Substitutions in a minibinder against a DUF1934 domain-containing protein

The target is a DUF1934 domain-containing protein from Eubacteriales.

Target sequence: MIDVNISMHTKQYDNLGNEDLIEVTSKGSMYEKNNDIYIVYKEELEEGSVHVTTTIKISENEVFIKRFGAVKSDMKFVQGSETITKYRTPQGLFDIKINTQKLEINKLNKSIQLNIEYNMCIAGLFEGINKVSINAEELN

Starting binder sequence: GEVEAEVKSGDITVKLKRKAPPGTEEEFEKEFRILAKKLGIDPDKFSYEQKQVFIVALQQQVVPVPRKLLN

Predicted starting complex, target first:
């Protein structure tokens, strides 16, 4: 397990013509297990009491992003495929549909770069195209 | 219109910038209200800016978004 700097850049364009740029930087950990790479970082929603852990699992042809704790969510990206995640609410389940158009994984010594391009639709709403770049690089 | 937000939470910094074309607010509010019912939340407790941030945060489960902007 190594300490990493994580930087994420997303450009999103939706069917209403909205353009979004999201930039995230964080510190976290990266490790390899059974040929999969895991990137883990923690978010504190309330000081000392409410936590969310995000795990990015990187496999040969799949990226799985899972949040645990005060927030629970799953997102799965499979090259050239449609994946459907169920989002749970008190009123029932609805679909989060993801069509992954590009999934590139570049491993370097002590770093990893992901490029993911996908369409996303939330319960048939807010359809958009996302282009995401994630870099995790060893601290020091 | 344009919305910008920056949030720090522990070791995480999130910067968000959204450009919304003119004349799209009504359609956005309509879709937000439909989604809010499915999520069991009261859409009238959010400003237009907060609703935009909420939607971006929900769509971006690939990247972390501080919960403080959502609640």
């Amino acid at each position: 397990m190594i300490d990493v700097n994580i930087s994420m850049h997303t450009k999103q364009y939706d069917n209403l013509g909205n353009e979004d740029l999201i930039e995230v930087t964080s510190k976290g950990s990266m490790y390899e297990k059974n040929n999969d790479i895991y990137i883990v970082y923690k978010e504190e929603l309330e000081e000392g009491s409410v936590h969310v852990t995000t795990t990015i699992k990187i496999s040969e042809n799949e990226v799985f992003i899972k949040r645990f704790g005060a927030v629970k969510s799953d997102m799965k990206f499979v090259q050239g495929s449609e994946t459907i995640t169920k989002y749970r609410t008190p009123q029932g389940l609805f679909d989060i549909k993801i069509n992954t158009q590009k999934l590139e994984i570049n491993k370097l010594n002590k770093s990893i770069q992901l490029n993911i391009e996908y369409n996303m639709c939330i319960a048939g709403l807010f359809e958009g195209i996302n282009k995401v770049s994630i870099n995790a690089e060893e601290l020091n | 219109g344009e919305v910008e937000a920056e949030v720090k939470s522990g070791d995480i910094t999130v910067k968000l910038k959204r450009k919304a074309p003119p004349g799209t607010e009504e359609e956005f509010e309509k879709e937000f209200r439909i989604l809010a019912k499915k999520l069991g939340i009261d859409p009238d407790k959010f400003s237009y800016e907060q609703k935009q941030v909420f939607i971006v945060a929900l769509q971006q489960q690939v990247v972390p978004v501080p919960r403080k902007l959502l609640n």

Every structure and outcome here is a computed prediction, not a laboratory measurement.

1. The first trial makes the substitution R18F in the starting binder, our initial baseline. R18, on binder strand 2, forms salt bridges with target D14 and D20 and rests against target N18. The predicted effect on binding is strongly unfavorable. The variant cannot be placed reliably on the target, probably because an uncharged ring cannot pair with those carboxylates. R18 stays.

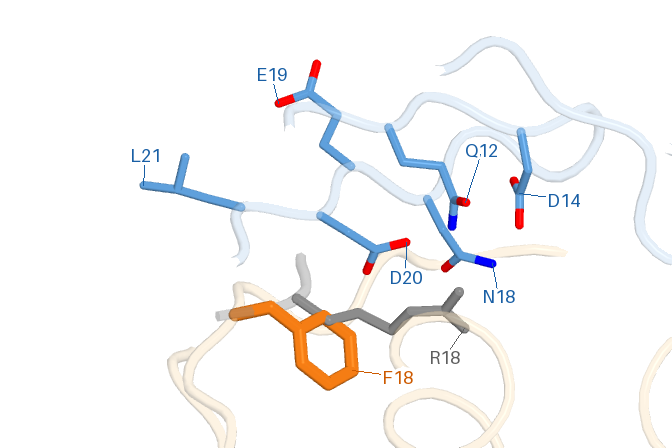
R18F laid onto the earlier pose, with the old side chain gray, the new one orange, and target Q12, D14, N18, E19, D20 and L21 blue. In every panel, a dashed line is a polar contact in that particular model; the discussion ignores those that don't recur across predictions.

2. The binder is changed by K17V, where strand 2 hydrogen-bonds to target L21, backbone to backbone. What follows for predicted binding is essentially no net effect. Valine keeps the pairing, and binder L39 picks up target T89. A main-chain interaction plausibly survives any side chain that suits a strand. The baseline is unchanged.

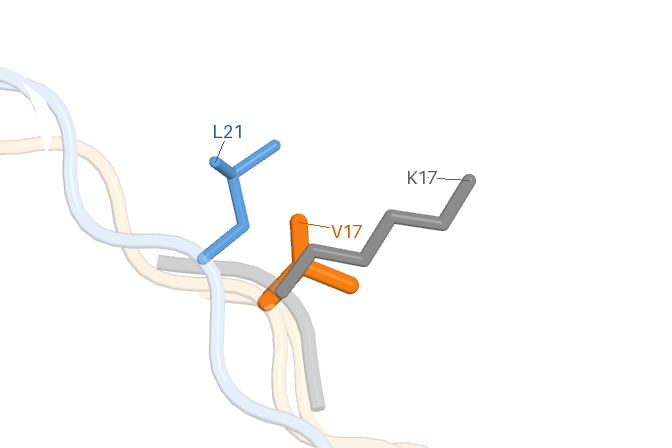
K17V beside target L21.

3. L58F alters a residue of binder helix 2 that lies against target Y87 and I122. This binder is expected to bind more avidly than the baseline. F58 has the same partners, and binder Q59 now reaches target I122, although binder V62, V63 and P64 shed some packing. The larger, flat ring may fill this hydrophobic patch more completely. L58F is carried forward.

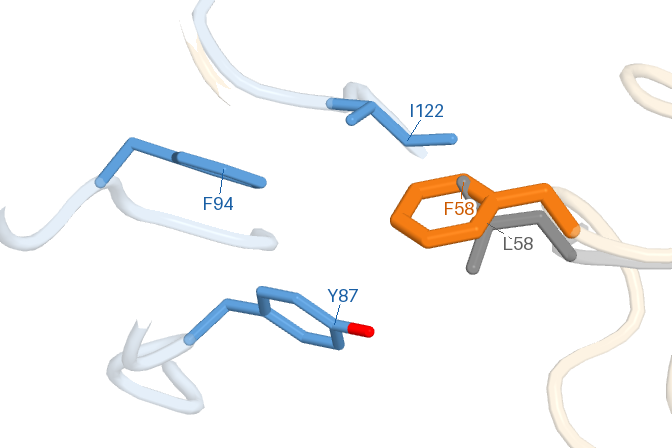
L58F among target Y87, F94 and I122.

4. T24D/F58M changes a helix 1 threonine that grazes target L16, along with the ring facing target Y87 and I122. For this variant, the prediction is much weaker binding. D24 only skims target L16 and N18, while M58 keeps the ring's partners and adds target F94. Binder K38 loses its backbone hydrogen bond to target T89, and binder E31 leaves target L125. Either flexible methionine or the added charge could be responsible, and neither is kept.

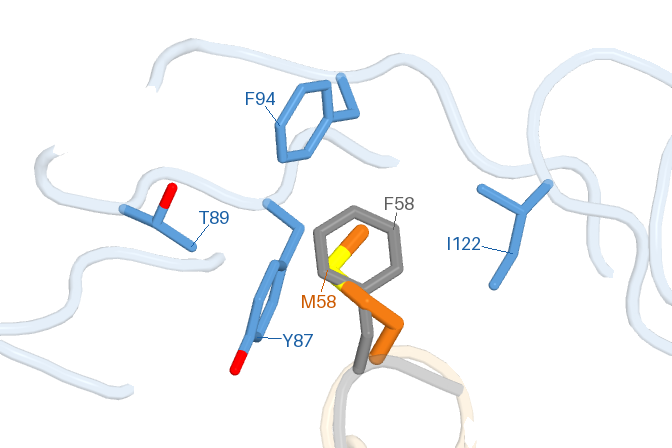
F58M with target Y87, T89, F94 and I122.

5. In Q60H/R67H, the outgoing helix 2 glutamine hydrogen-bonds to target Q12 and N130, and the outgoing helix 3 arginine forms a salt bridge with target E46. The modelled effect on binding, judged against the baseline, is a reduction. H60 keeps the bond to Q12 but not to N130, and H67 leans on target L45 with no salt bridge. Either polar loss might explain the decline. The baseline stands.

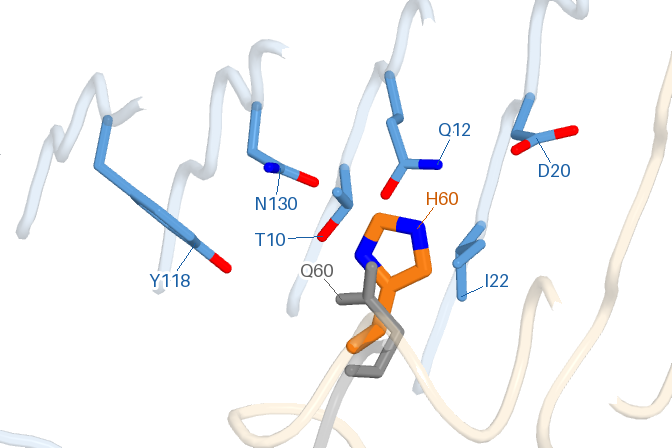
Q60H with target T10, Q12, D20, I22, Y118 and N130.

6. D11N, in a binder loop resting on target K27, is evaluated next, and the computed call is neutral. N11 keeps that contact, and its backbone adds hydrogen bonds to target S26 and K27. These bring no evident benefit, perhaps because removing a negative charge beside lysine offsets them. D11 is retained.

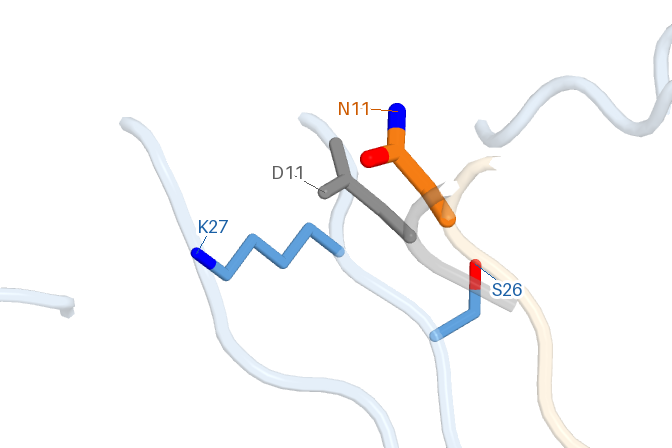
D11N next to target S26 and K27.

7. The binder is changed by K19G, at a strand 2 position whose backbone pairs with that of target E19. What follows is a large predicted impairment of binding. G19 loses the pairing and hardly meets E19, and nearby binder P21 parts from target N18. Glycine is flexible and a poor strand former, so the strand probably frays: even a backbone contact can depend on the side chain. K19 stays.

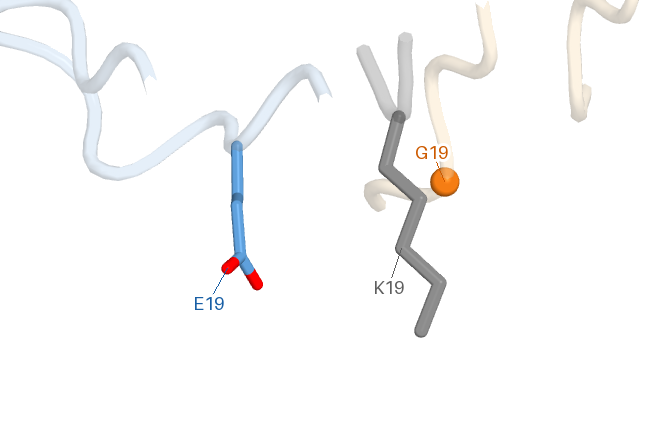
K19G opposite target E19.

8. E27D/V56I shortens a helix 1 residue touching target L16 and enlarges a helix 2 residue touching target I22. This binder is expected to bind about as avidly as the baseline. D27 largely withdraws from L16, while I56 holds I22 and extends to target D20. The changes may cancel, or each may matter little. Neither is adopted.

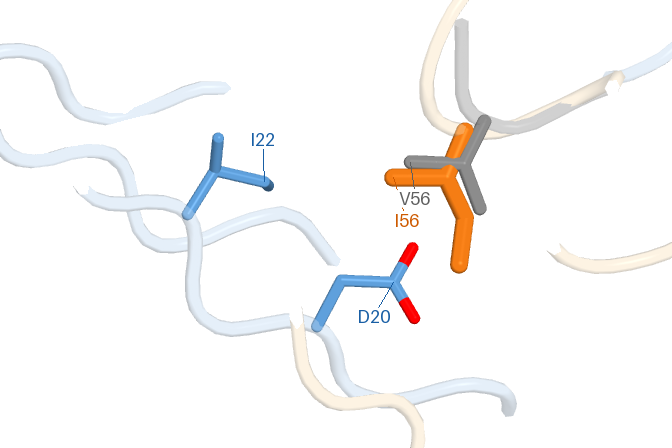
V56I near target D20 and I22.

9. R18D/L39R replaces the arginine paired with target D14 and D20, and a helix 1 leucine seated against target Y87 and F94. The prediction here is far poorer binding. No dependable complex emerges, so new contacts cannot be read. Aspartate would likely be repelled by the acidic pair, and arginine would bring charge to a hydrophobic contact, but the trial does not separate these effects. Both are dropped.

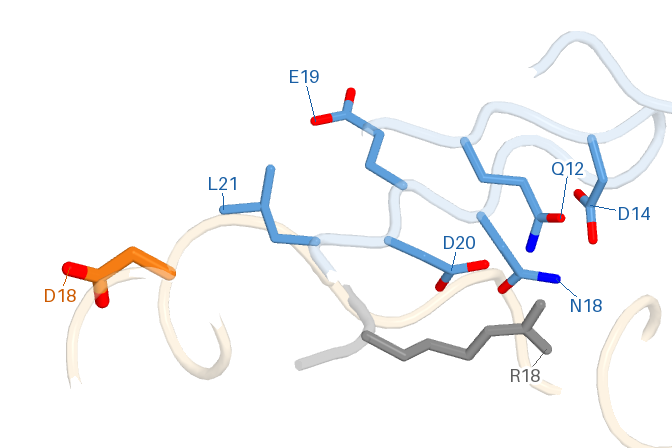
R18D overlaid on the earlier pose, with target Q12, D14, N18, E19, D20 and L21.

10. R18K/V56R changes the same salt-bridging arginine and the valine that meets target I22. Judged against the baseline, the computed effect on binding is a large reduction. K18 is still positive, yet it forms neither salt bridge and merely brushes target E19 and D20. R56 gives up I22 for a glancing contact with D20. Position 18 may need arginine's reach and forked hydrogen-bonding group, though V56R could share the blame. The baseline holds.

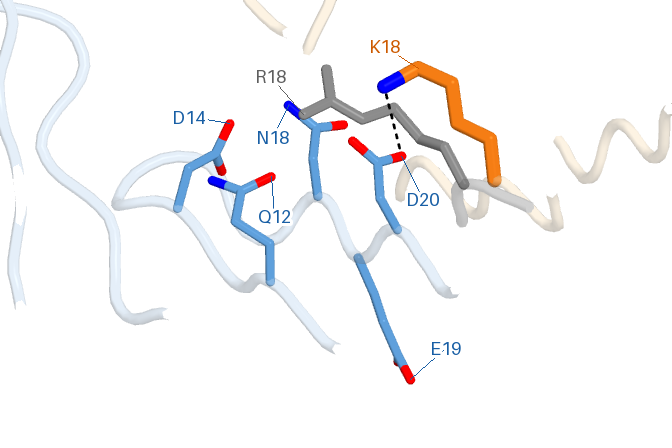
R18K with target Q12, D14, N18, E19 and D20.

11. L16I/P64V alters two marginal contacts: binder L16 on strand 2 grazes target L21 and I22, and binder P64 in helix 3 grazes target E43. The call on predicted binding is favorable. I16 settles against I22, while V64 contacts target E43 and L45 and hydrogen-bonds to E43 through its backbone. Binder F58 gains target F94, although binder E31 and K38 lose hydrogen bonds. Isoleucine suits strands, and valine has the backbone NH that proline lacks, so either could help. Both enter the baseline.

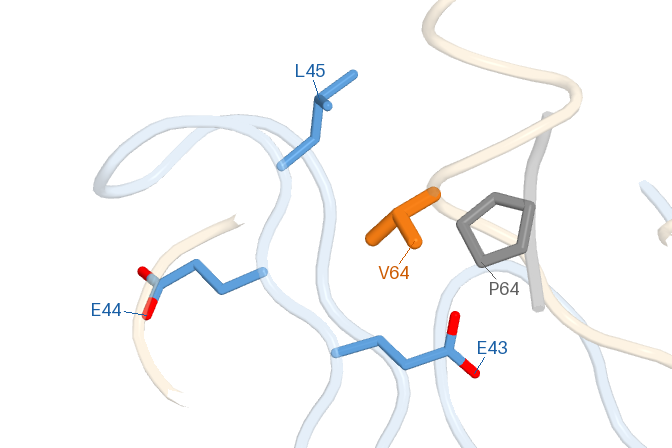
P64V, with the old binder laid onto the new pose, near target E43, E44 and L45.

12. The binder is changed by A20I/P66L. A20 on strand 2 lightly touches target N18, and P66 in helix 3 has no consistent partner on the target. What follows for modelled binding is enhancement. I20 and L66 only skim target N18 and Y87, respectively, so their own contacts do not explain it. Binder V63 gains target L45 and binder R67 gains a salt bridge to target E46, which suggests that helix 3 may sit better. Both substitutions are carried forward.

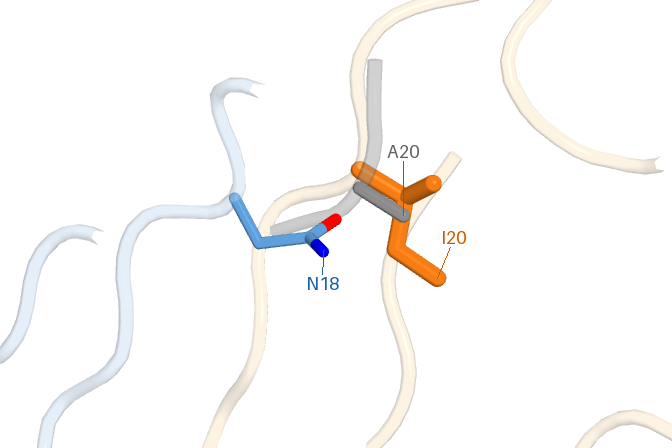
A20I beside target N18.

13. V14H/V56M replaces a strand 2 valine lying on target V24 and the helix 2 valine lying on target I22. This binder is expected to bind less avidly than the baseline. H14 keeps V24 and hydrogen-bonds to target E43, but binder V63 and V64 lose their backbone bonds to that glutamate. M56 shifts from I22 to target D20. Histidine may compete with helix 3 for E43, or the lost hydrophobic contact may be costly. Both valines stay.

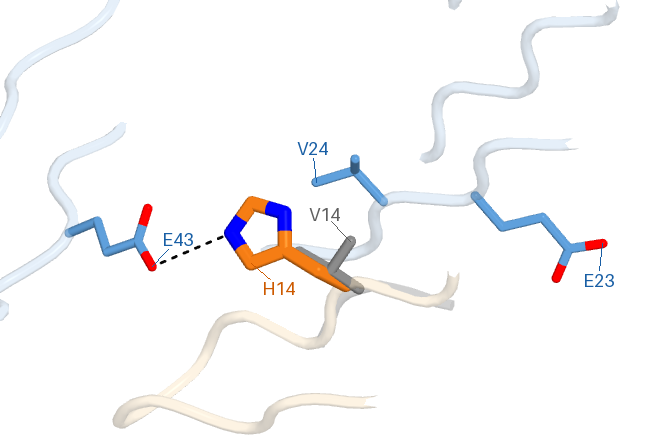
V14H with target E23, V24 and E43.

14. K15H/K17S exchanges strand 2 lysines whose backbones pair with target E23 and L21. For this variant, binding is predicted to be about the same. Both pairings persist, suggesting again that these positions contribute mainly through the main chain. The baseline keeps its lysines.

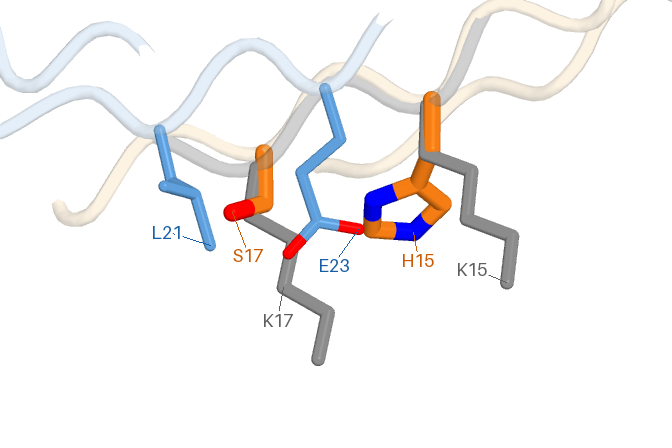
K15H/K17S across from target L21 and E23.

15. R18M/Q60D replaces the arginine that bridges target D14 and D20 and the glutamine that bonds to target Q12 and N130. The predicted effect on binding, relative to the baseline, is a steep reduction. The binder's placement is too uncertain to assign contacts. Methionine cannot form salt bridges, and aspartate is shorter than glutamine and lacks its amide donor, so both may contribute. Neither is kept.

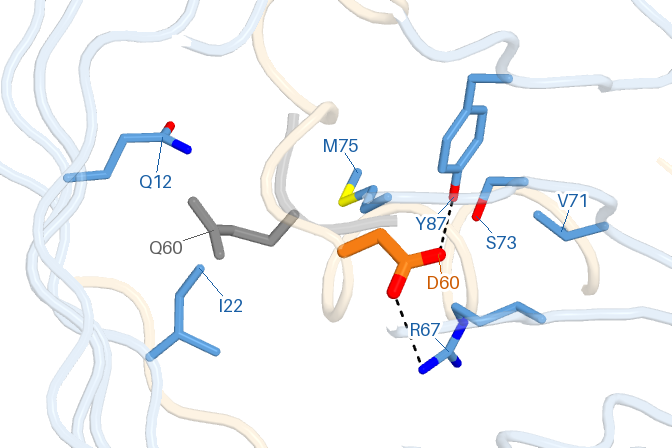
Q60D with target Q12, I22, R67, V71, S73, M75 and Y87.

16. I16K/F28Y changes the strand 2 isoleucine against target I22 and a helix 1 phenylalanine against target L16. The computed call on binding is strongly unfavorable. No trustworthy bound arrangement is found. Adding a charge and a hydroxyl at hydrophobic positions could disturb the interface or the binder's own fold, and their separate effects are unknown. The baseline is unchanged.

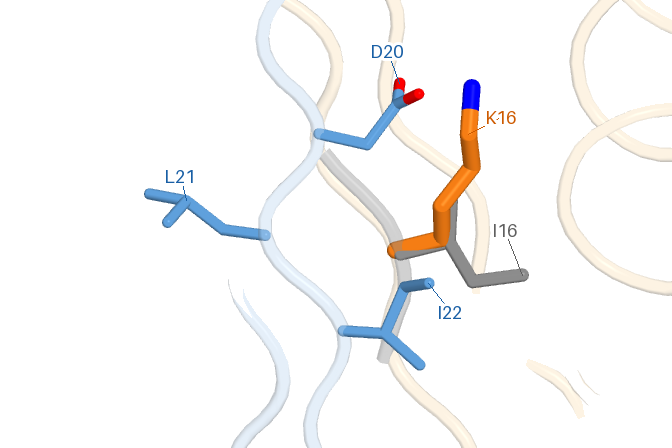
I16K near target D20, L21 and I22.

The best design overall carries L16I/A20I/L58F/P64V/P66L and is predicted to bind far better than the start.

Final binder sequence: GEVEAEVKSGDITVKIKRKIPPGTEEEFEKEFRILAKKLGIDPDKFSYEQKQVFIVAFQQQVVVVLRKLLN

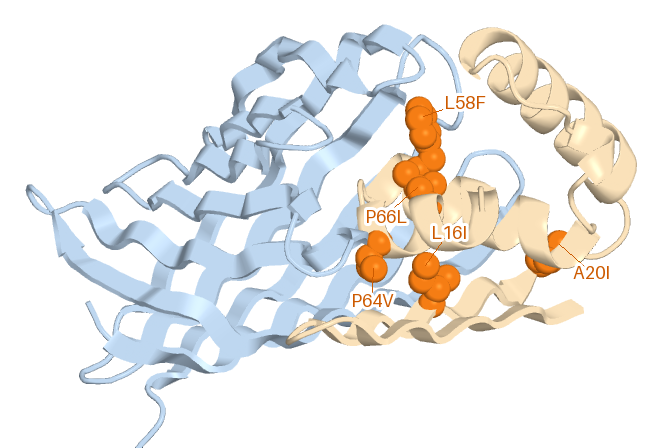
The whole final complex, with the target pale blue, the binder pale orange, and side chains that differ from the start as orange spheres.

The predictions favor a binder whose strand 2 pairs with the target's strand, joining binder positions 13, 15, 17 and 19 to target T25, E23, L21 and E19. Positions 15 and 17 tolerate the replacements tried, whereas glycine at 19 is strongly disfavored. Binder position 18 prefers arginine, facing target D14 and D20. Every variant without it fares far worse, although only R18F tests that position alone.

Around this strand, the predictions favor hydrophobic side chains: valine at binder 14 against target V24, isoleucine at 16 and valine or isoleucine at 56 against target I22, and phenylalanine at 58 against target Y87, F94 and I122. Binder F28 and L39 extend this packing from helix 1. The preferred polar contacts join binder Q60 to target Q12 and N130, binder R67 to target E46, and the helix 3 backbone to target E43, with valine and leucine replacing the prolines at binder 64 and 66. Apart from F58, these preferences rest on paired substitutions and are less certain. With that caution, the predictions advise against putting charge into the hydrophobic contacts, shortening the side chains that reach polar partners, or adding a hydrogen bond at the expense of existing ones.